# Designing a minibinder against a putative transcriptional regulator

The target is a putative transcriptional regulator from Paenibacillaceae, or possibly one domain of it.

Target sequence: MIKSNLPVLMAERLLKVKHLSEETGISRTTLFSLYYGKGKGVQFDTLDKLCQYFGCTIGELLEYREDVS

Starting binder sequence: SRKAIVAKAKKLAEKIFGDLIKFAKKEDKDFAKEVAKIKGAMKKATSIKEAMKVLDKFVDVADDSMKIMHDFVKKHPELFDLLSLVLNNQ

Predicted structure:
Amino acid sequence: MIKSNLPVLMAERLLKVKHLSEETGISRTTLFSLYYGKGKGVQFDTLDKLCQYFGCTIGELLEYREDVS
Amino acid sequence: SRKAIVAKAKKLAEKIFGDLIKFAKKEDKDFAKEVAKIKGAMKKATSIKEAMKVLDKFVDVADDSMKIMHDFVKKHPELFDLLSLVLNNQ
């Protein structure tokens, strides 16, 4: 499954969704859904903006975890 | 139609924010009051644009109550169906 690391990246910088939205131009509802690892998709432009903002790779923002048997 | 989408969003929001008020009431009365304002504002919305503005205000309010929201979204994942409905139809 795909897990969001956005909460960790935000906590490291003492950010709230409101502040990240204002700094990146990404909608509050998009960021809120990404925060909880929910929603049905994310645009490449959104991923690009977040990686630029945090100075991170996509793999640091989102993680695919295999289910453990 | 856009009118049907707004009506669906308002119906979902009435249920979800009602549940959130009940969920939060004992632990954070001020947050429950803010959600009640959000619920009332969504009831008055007549367009997708207005519904989105209400949801933006909801996120700002929820930002200050992340522990309650963490527990709530586990039990009520339909919140994200509401967010997707409005976001995808703007």

All structures and binding outcomes here come from computed models of the complex, not from measurements.

## The target's aromatic patch and basic residues

Variant 1 makes the mutations M66E, M69W and F80N. In the starting binder, Met66 rests on target Tyr35, Met69 grazes target Phe32 and Tyr36, and Phe80 lies against target Phe32, Ser33, Tyr36 and Lys38. Are these mutations likely to reinforce the interaction?

Prediction: No, they likely undermine it severely. The binder's Glu66 and Trp69 hydrogen-bond to target Tyr35 and Tyr36, respectively, but Asn80 keeps only the contact with target Lys38. The new bonds probably cannot make up for removing a ring that covers a largely nonpolar patch.

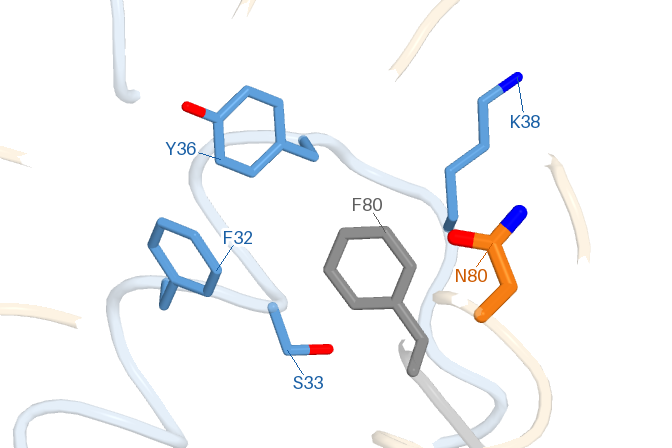
F80N beside target Phe32, Ser33, Tyr36 and Lys38, with the old side chain gray, the new one orange and target residues blue. The close-ups each come from a single predicted structure, whose polar contacts are dashed; the text counts only contacts that most of the models share.

Variant 2 brings D63E, H70D and E78D to the starting binder. Its Asp63 touches target Lys16 and Val17 and hydrogen-bonds to the target backbone at Val17 and Lys18. Its His70 skims target Tyr36, and its Glu78 has no lasting contact. True or false: this variant would outperform the start in binding the target.

Prediction: True, it is expected to outperform it, and it becomes the best design so far. Binder Glu63 preserves the backbone bonds, while Asp70 gains a hydrogen bond to target Tyr36. A carboxylate is a good partner for a tyrosine hydroxyl, which may explain the gain, though that mutation is not tested alone.

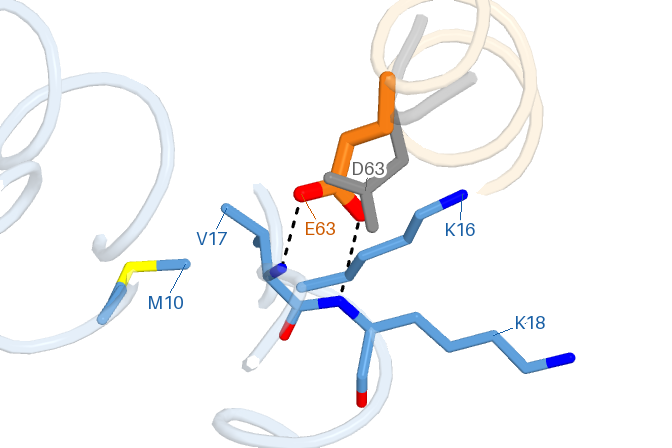
D63E beside target Met10, Lys16, Val17 and Lys18.

Variant 3 adds D60Y, D70V and L79F to variant 2. Binder Asp60 contacts target Lys18 and forms a salt bridge with target Arg28, Asp70 bonds to target Tyr36, and Leu79 brushes target Phe32. Does this set improve or worsen binding?

Prediction: It greatly worsens computed binding. The binder finds no reliable placement, so its new contacts are unknown. Losing both carboxylates is a plausible cause, since tyrosine cannot form the salt bridge and a valine side chain cannot hydrogen-bond.

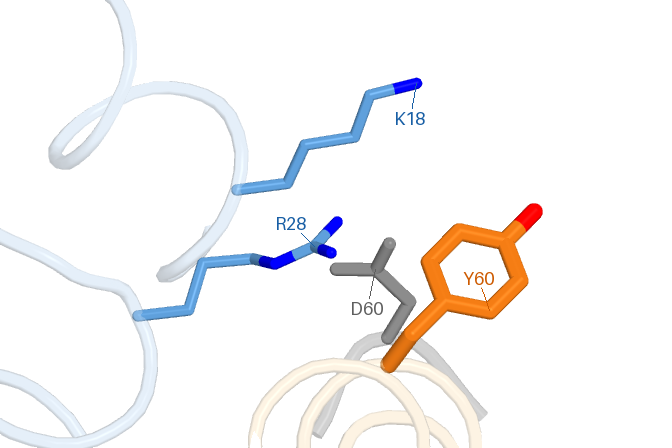
D60Y beside target Lys18 and Arg28.

Variant 4 places L79A, F80E and L83N in the binder's fifth helix. All three original residues meet target Phe32, Leu79 only lightly, and Phe80 also reaches target Ser33, Tyr36 and Lys38. Is the interaction likely to be reinforced?

Prediction: No, it is likely to be badly undermined, and no dependable model of the complex emerges. Small or polar replacements presumably leave target Phe32 without a hydrophobic partner on this helix.

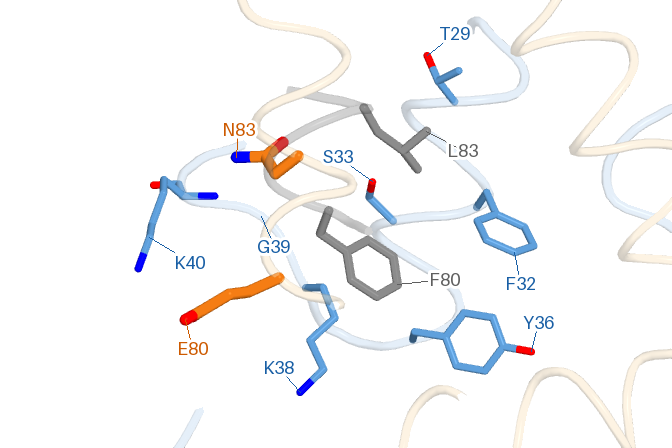
F80E and L83N, laid onto the earlier design's pose, near target Thr29, Phe32, Tyr36 and Lys38.

Variant 5 combines V59A, E63D and F80N. Binder Val59 nestles among target Val17, Arg28 and Phe32, Glu63 bonds to the target backbone, and Phe80 covers the aromatic patch. True or false: this variant would bind better than the best design so far.

Prediction: False, it is expected to fall far short. Binder Asp63 keeps the backbone bonds, but Ala59 misses target Val17, Asn80 only grazes target Tyr36 and Lys38, and Asp70 loses its hydrogen bond. Thinner hydrophobic packing seems the likeliest cause.

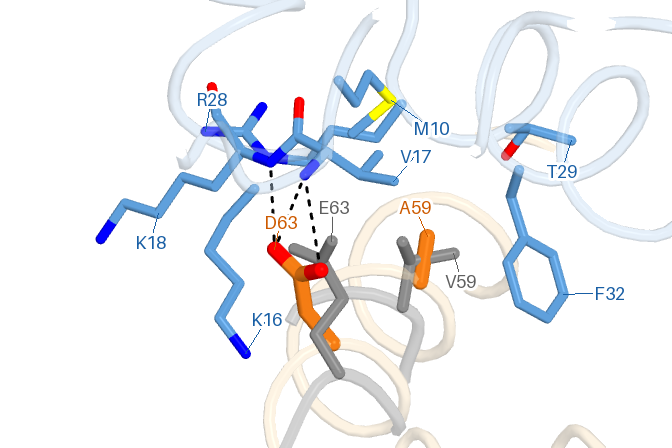
E63D and V59A near target Lys16, Val17, Lys18, Arg28 and Phe32.

## Around target Arg28, Thr29 and Phe32

Variant 6 carries D56N, D60E and L87F. Binder Asp56 and Asp60 both lie against target Arg28, the latter in a salt bridge, and Leu87 touches target Thr30. Do these mutations improve or worsen binding?

Prediction: They sharply worsen modelled binding. Binder Glu60 retains the salt bridge, and Asn56 and Phe87 both meet target Thr29. However, binder Glu63 now pairs with target Arg28, giving up its contact with target Lys16 and its bond to the Val17 backbone. Even conservative changes near the arginine may draw a neighboring acid out of place.

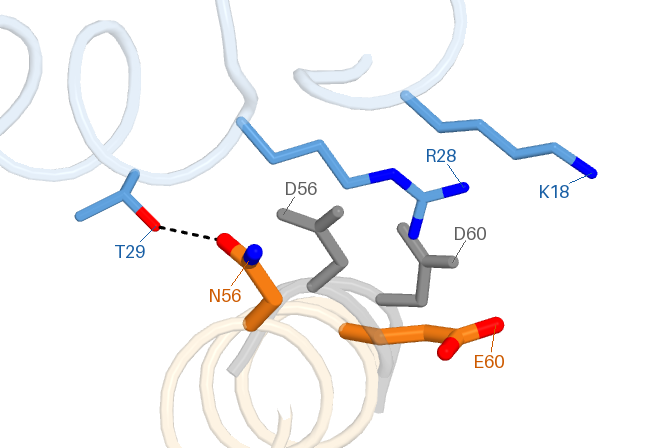
D60E and D56N beside target Lys18, Arg28 and Thr29.

Variant 7 introduces F23Q, V59T and E63D. Binder Phe23 has no stable target contact, Val59 meets target Val17, Arg28 and Phe32, and Glu63 holds the target backbone. Is this likely to reinforce the interaction?

Prediction: No, it likely weakens it a great deal. Binder Asp63 keeps the backbone bonds, but Thr59 loses target Val17. A hydroxyl may suit this nonpolar spot poorly, and F23Q could disturb the binder's own fold; the contacts cannot separate these possibilities.

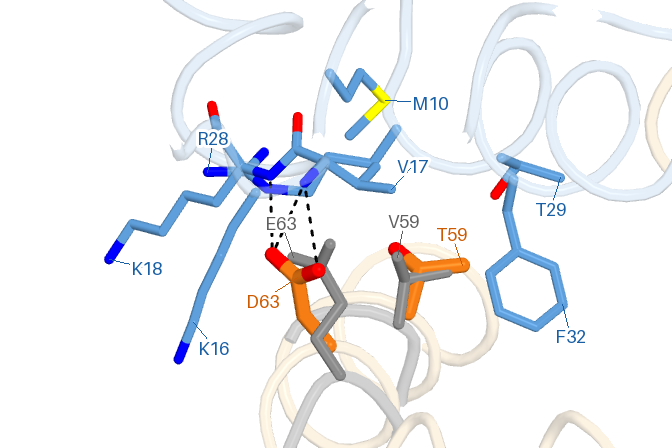
E63D and V59T near target Lys16, Val17, Lys18, Arg28 and Phe32.

Variant 8 makes E63Q, F80Y and L83K. Binder Glu63 bonds to the backbone of target Val17 and Lys18, while binder Phe80 and Leu83 press against target Phe32. True or false: this variant would outperform the best design so far.

Prediction: False, it is expected to bind far less well, and its position on the target is uncertain. Burying a charged lysine beside target Phe32 may be costly, although the added hydroxyl or the neutralized acid could also contribute.

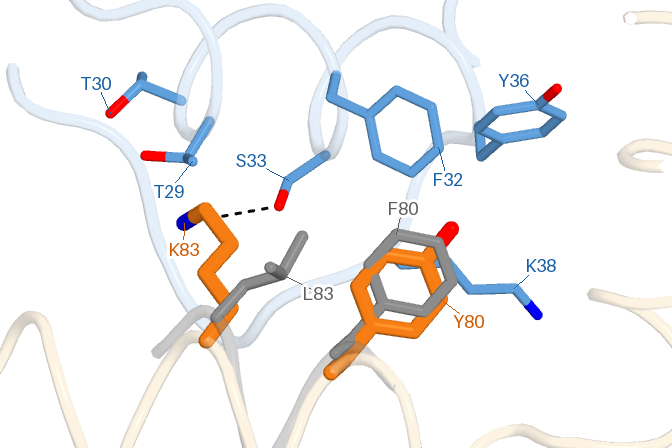
F80Y and L83K near target Thr29, Phe32, Ser33, Tyr36 and Lys38.

Variant 9 makes the single mutation L83M, where the binder's leucine rests on target Phe32. Does it improve or worsen binding?

Prediction: It improves predicted binding, and L83M is carried forward with the mutations of variant 2. Binder Met83 touches target Thr29 as well as Phe32. That threonine also gains packing from binder Leu55 and hydrogen bonds, to both its backbone and side chain, from binder Asp56. The longer, flexible methionine probably extends the nonpolar contact and lets the neighboring helix settle closer.

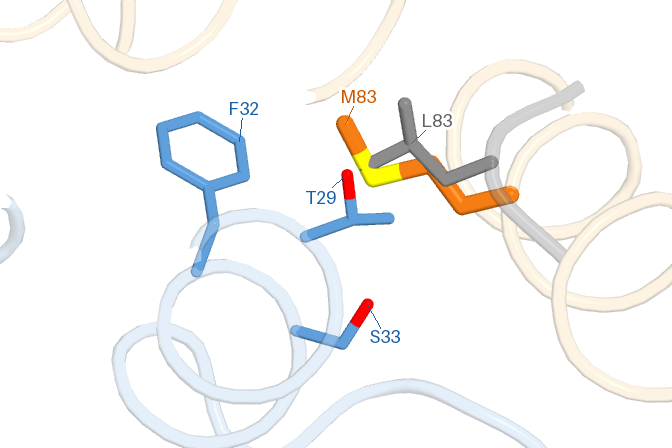
L83M beside target Thr29, Phe32 and Ser33.

Variant 10 adds A62I, E63D and M83F to variant 9. Binder Ala62 touches target Phe32, Glu63 bonds to the target backbone, and Met83 spans target Thr29 and Phe32. Is the interaction likely to be reinforced?

Prediction: No, it is likely to be heavily undermined. Each replacement keeps its predecessor's partners, yet binder Leu55 and Asp56 lose their hold on target Thr29. Extra bulk around target Phe32 may prop that part of the interface open.

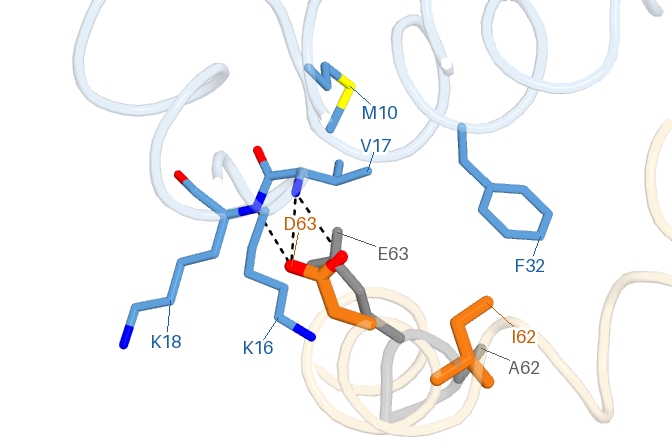
E63D and A62I near target Lys16, Val17, Lys18 and Phe32.

## The binder's fifth helix and its surroundings

Variant 11 makes D78E alone, at a binder position with no persistent target contact. True or false: it would outperform the best design so far.

Prediction: False, the two are expected to tie, so the binder keeps Asp78. Glutamate does not engage the target either. This suggests that variant 2 owes its gain to D63E, H70D or both.

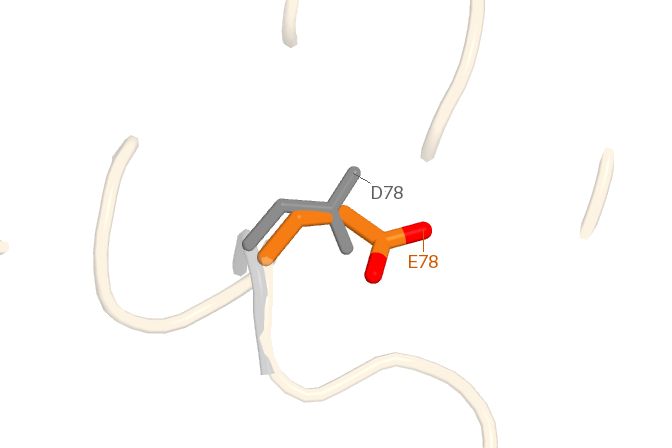
D78E, with no target residue near enough to be drawn.

Variant 12 combines A41K, K53R and S84D. Binder Ala41 and Lys53 make no lasting target contact, and Ser84 just brushes the target loop at Gly39 and Lys40. Do these mutations improve or worsen binding?

Prediction: They improve computed binding, and all three are carried forward. Binder Asp84 lies against target Lys40 and hydrogen-bonds to its backbone, while binder Lys41 and Arg53 stay out of the interface. An acid suits this lysine-bearing loop, making S84D the likeliest contributor, though the other two may help indirectly.

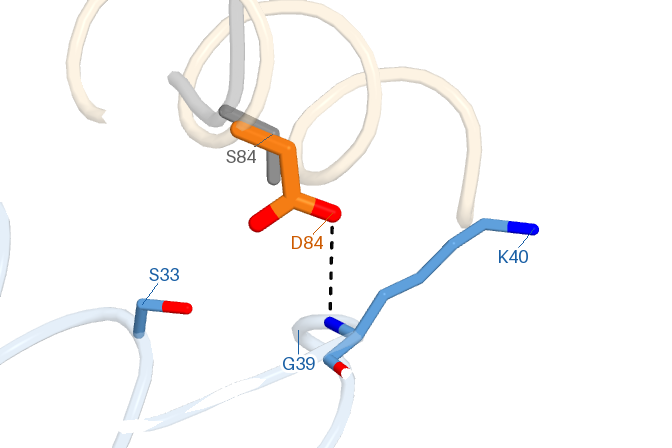
S84D beside target Ser33, Gly39 and Lys40.

Variant 13 adds V59A, E63G and F80L to variant 12. Here binder Val59 touches target Arg28 and Phe32, Glu63 holds the target backbone, and Phe80 covers the aromatic patch. Are these mutations likely to reinforce the interaction?

Prediction: No, they likely undermine it greatly. Binder Ala59 keeps the same partners, but Gly63 loses contact, and Leu80 reaches target Tyr36 and Lys38 without Phe32 or Ser33. Both the missing backbone bonds and the reduced coverage probably count.

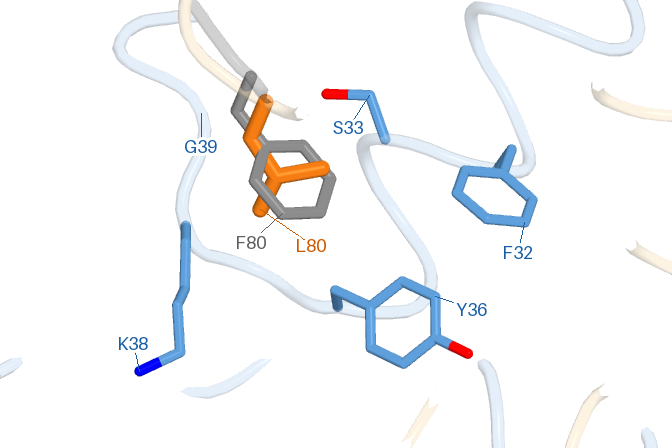
F80L near target Phe32, Ser33, Tyr36 and Lys38.

Variant 14 carries V59G, D70Q and F80Y. Binder Val59 and Phe80 both lean on target Phe32, and Asp70 bonds to target Tyr36. True or false: this variant would outperform the best design so far.

Prediction: False, it is expected to underperform by a wide margin, with no trustworthy bound arrangement. Glycine removes packing and may loosen the helix. Tyrosine at binder position 80 again accompanies an uncertain placement, but it is never tested alone.

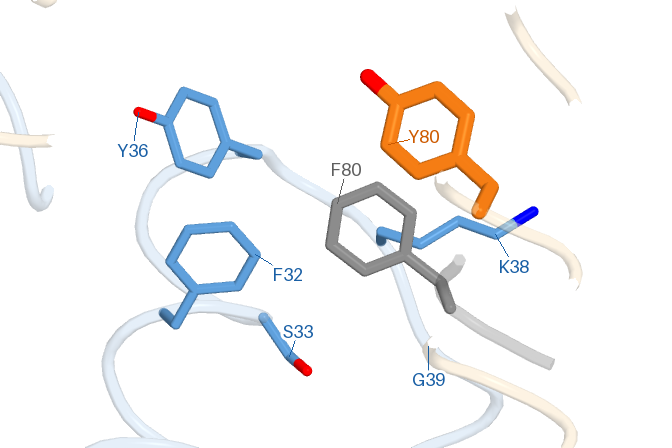
F80Y near target Phe32, Ser33, Tyr36 and Lys38.

## The target backbone at Val17, Lys18 and Lys40

Variant 15 introduces E63W, M66F and D70P. Binder Glu63 bonds to the backbone of target Val17 and Lys18, Met66 lies across target Phe32, Tyr35 and Tyr36, and Asp70 bonds to that last tyrosine. Does this set improve or worsen binding?

Prediction: It makes modelled binding much worse. Binder Trp63 spreads over target Met10, Val17, Phe32 and Tyr35 but forms no backbone bonds. Binder Phe66 disengages, and Pro70, which may distort its helix, only skims target Tyr36. The tryptophan's broad packing apparently cannot offset these losses.

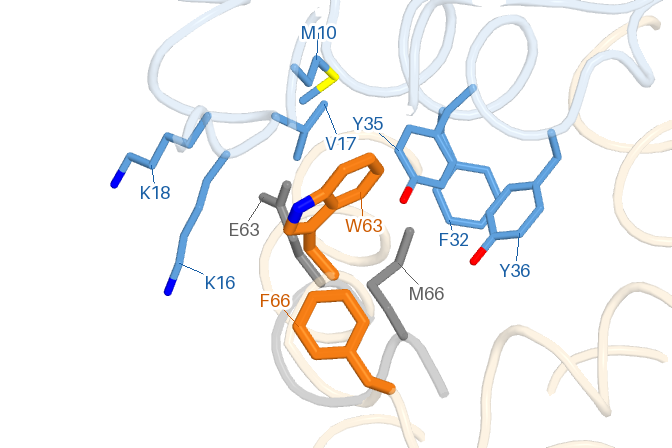
E63W and M66F near target Met10, Val17, Phe32, Tyr35 and Tyr36.

Variant 16 makes E63I, D84Q and L87T. Binder Glu63 and Asp84 each bond to the target backbone, and Leu87 now rests on target Thr29. Is the interaction likely to be reinforced?

Prediction: No, it is likely to be much weaker. Binder Ile63 touches target Val17, Phe32 and Tyr35, and Gln84 grazes target Lys40, but neither bonds to the backbone. Binder Thr87 gains a hydrogen bond to target Thr29 as binder Asp56 loses its own. The loss of polar anchoring at several sites probably drives the decline.

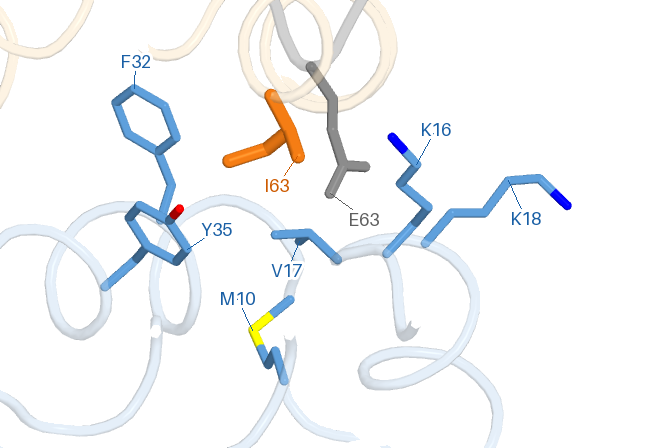
E63I near target Lys16, Val17, Lys18, Phe32 and Tyr35.

Variant 17 makes only D84L, replacing the binder aspartate that touches target Lys40 and bonds to its backbone. True or false: it would outperform the best design so far.

Prediction: False, it is expected to underperform. Binder Leu84 still touches target Lys40 but cannot make the hydrogen bond, and the backbone of binder Asp56 loses its bond to target Thr29. This isolated change suggests that the aspartate's bond or charge adds something beyond contact alone.

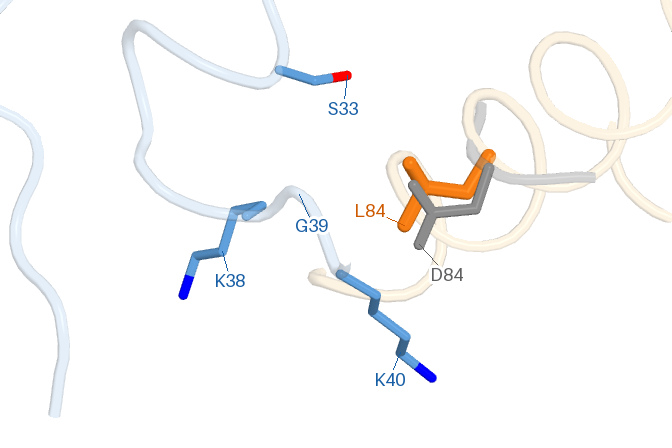
D84L beside target Ser33, Lys38, Gly39 and Lys40.

## The whole interface

The best design overall is variant 12, which carries A41K, K53R, D63E, H70D, E78D, L83M and S84D and is predicted to bind far better than the start.

Final binder sequence: SRKAIVAKAKKLAEKIFGDLIKFAKKEDKDFAKEVAKIKGKMKKATSIKEAMRVLDKFVDVAEDSMKIMDDFVKKHPDLFDLMDLVLNNQ

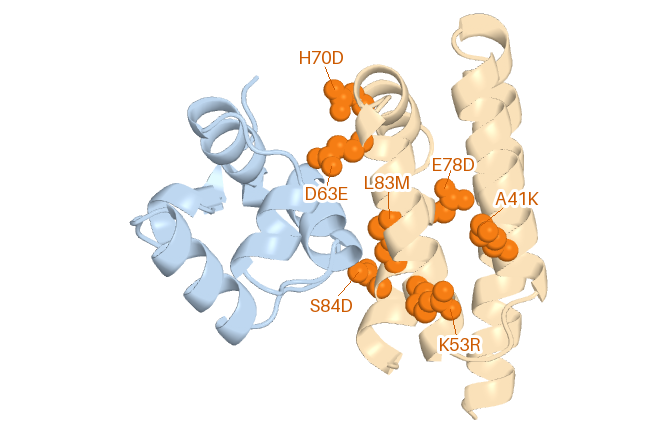
The final complex, with the target pale blue, the binder pale orange and side chains that differ from the start as orange spheres.

The predictions favor a closely fitted hydrophobic center around target Phe32, built from binder Val59, Ala62, Met66, Phe80 and Met83. Methionine over leucine at position 83 has the most direct support. Every variant that replaces binder Val59 or Phe80 fares far worse, though always alongside other mutations.

Around that center, they favor acidic binder residues with specific partners: Asp56 with target Thr29, Asp60 with target Arg28, Glu63 with the backbone of target Val17 and Lys18, Asp70 with target Tyr36, and Asp84 with the backbone of target Lys40.

The models argue against shrinking the central side chains, making them polar, crowding target Phe32 with bulkier ones, or trading the surrounding carboxylates for nonpolar contact.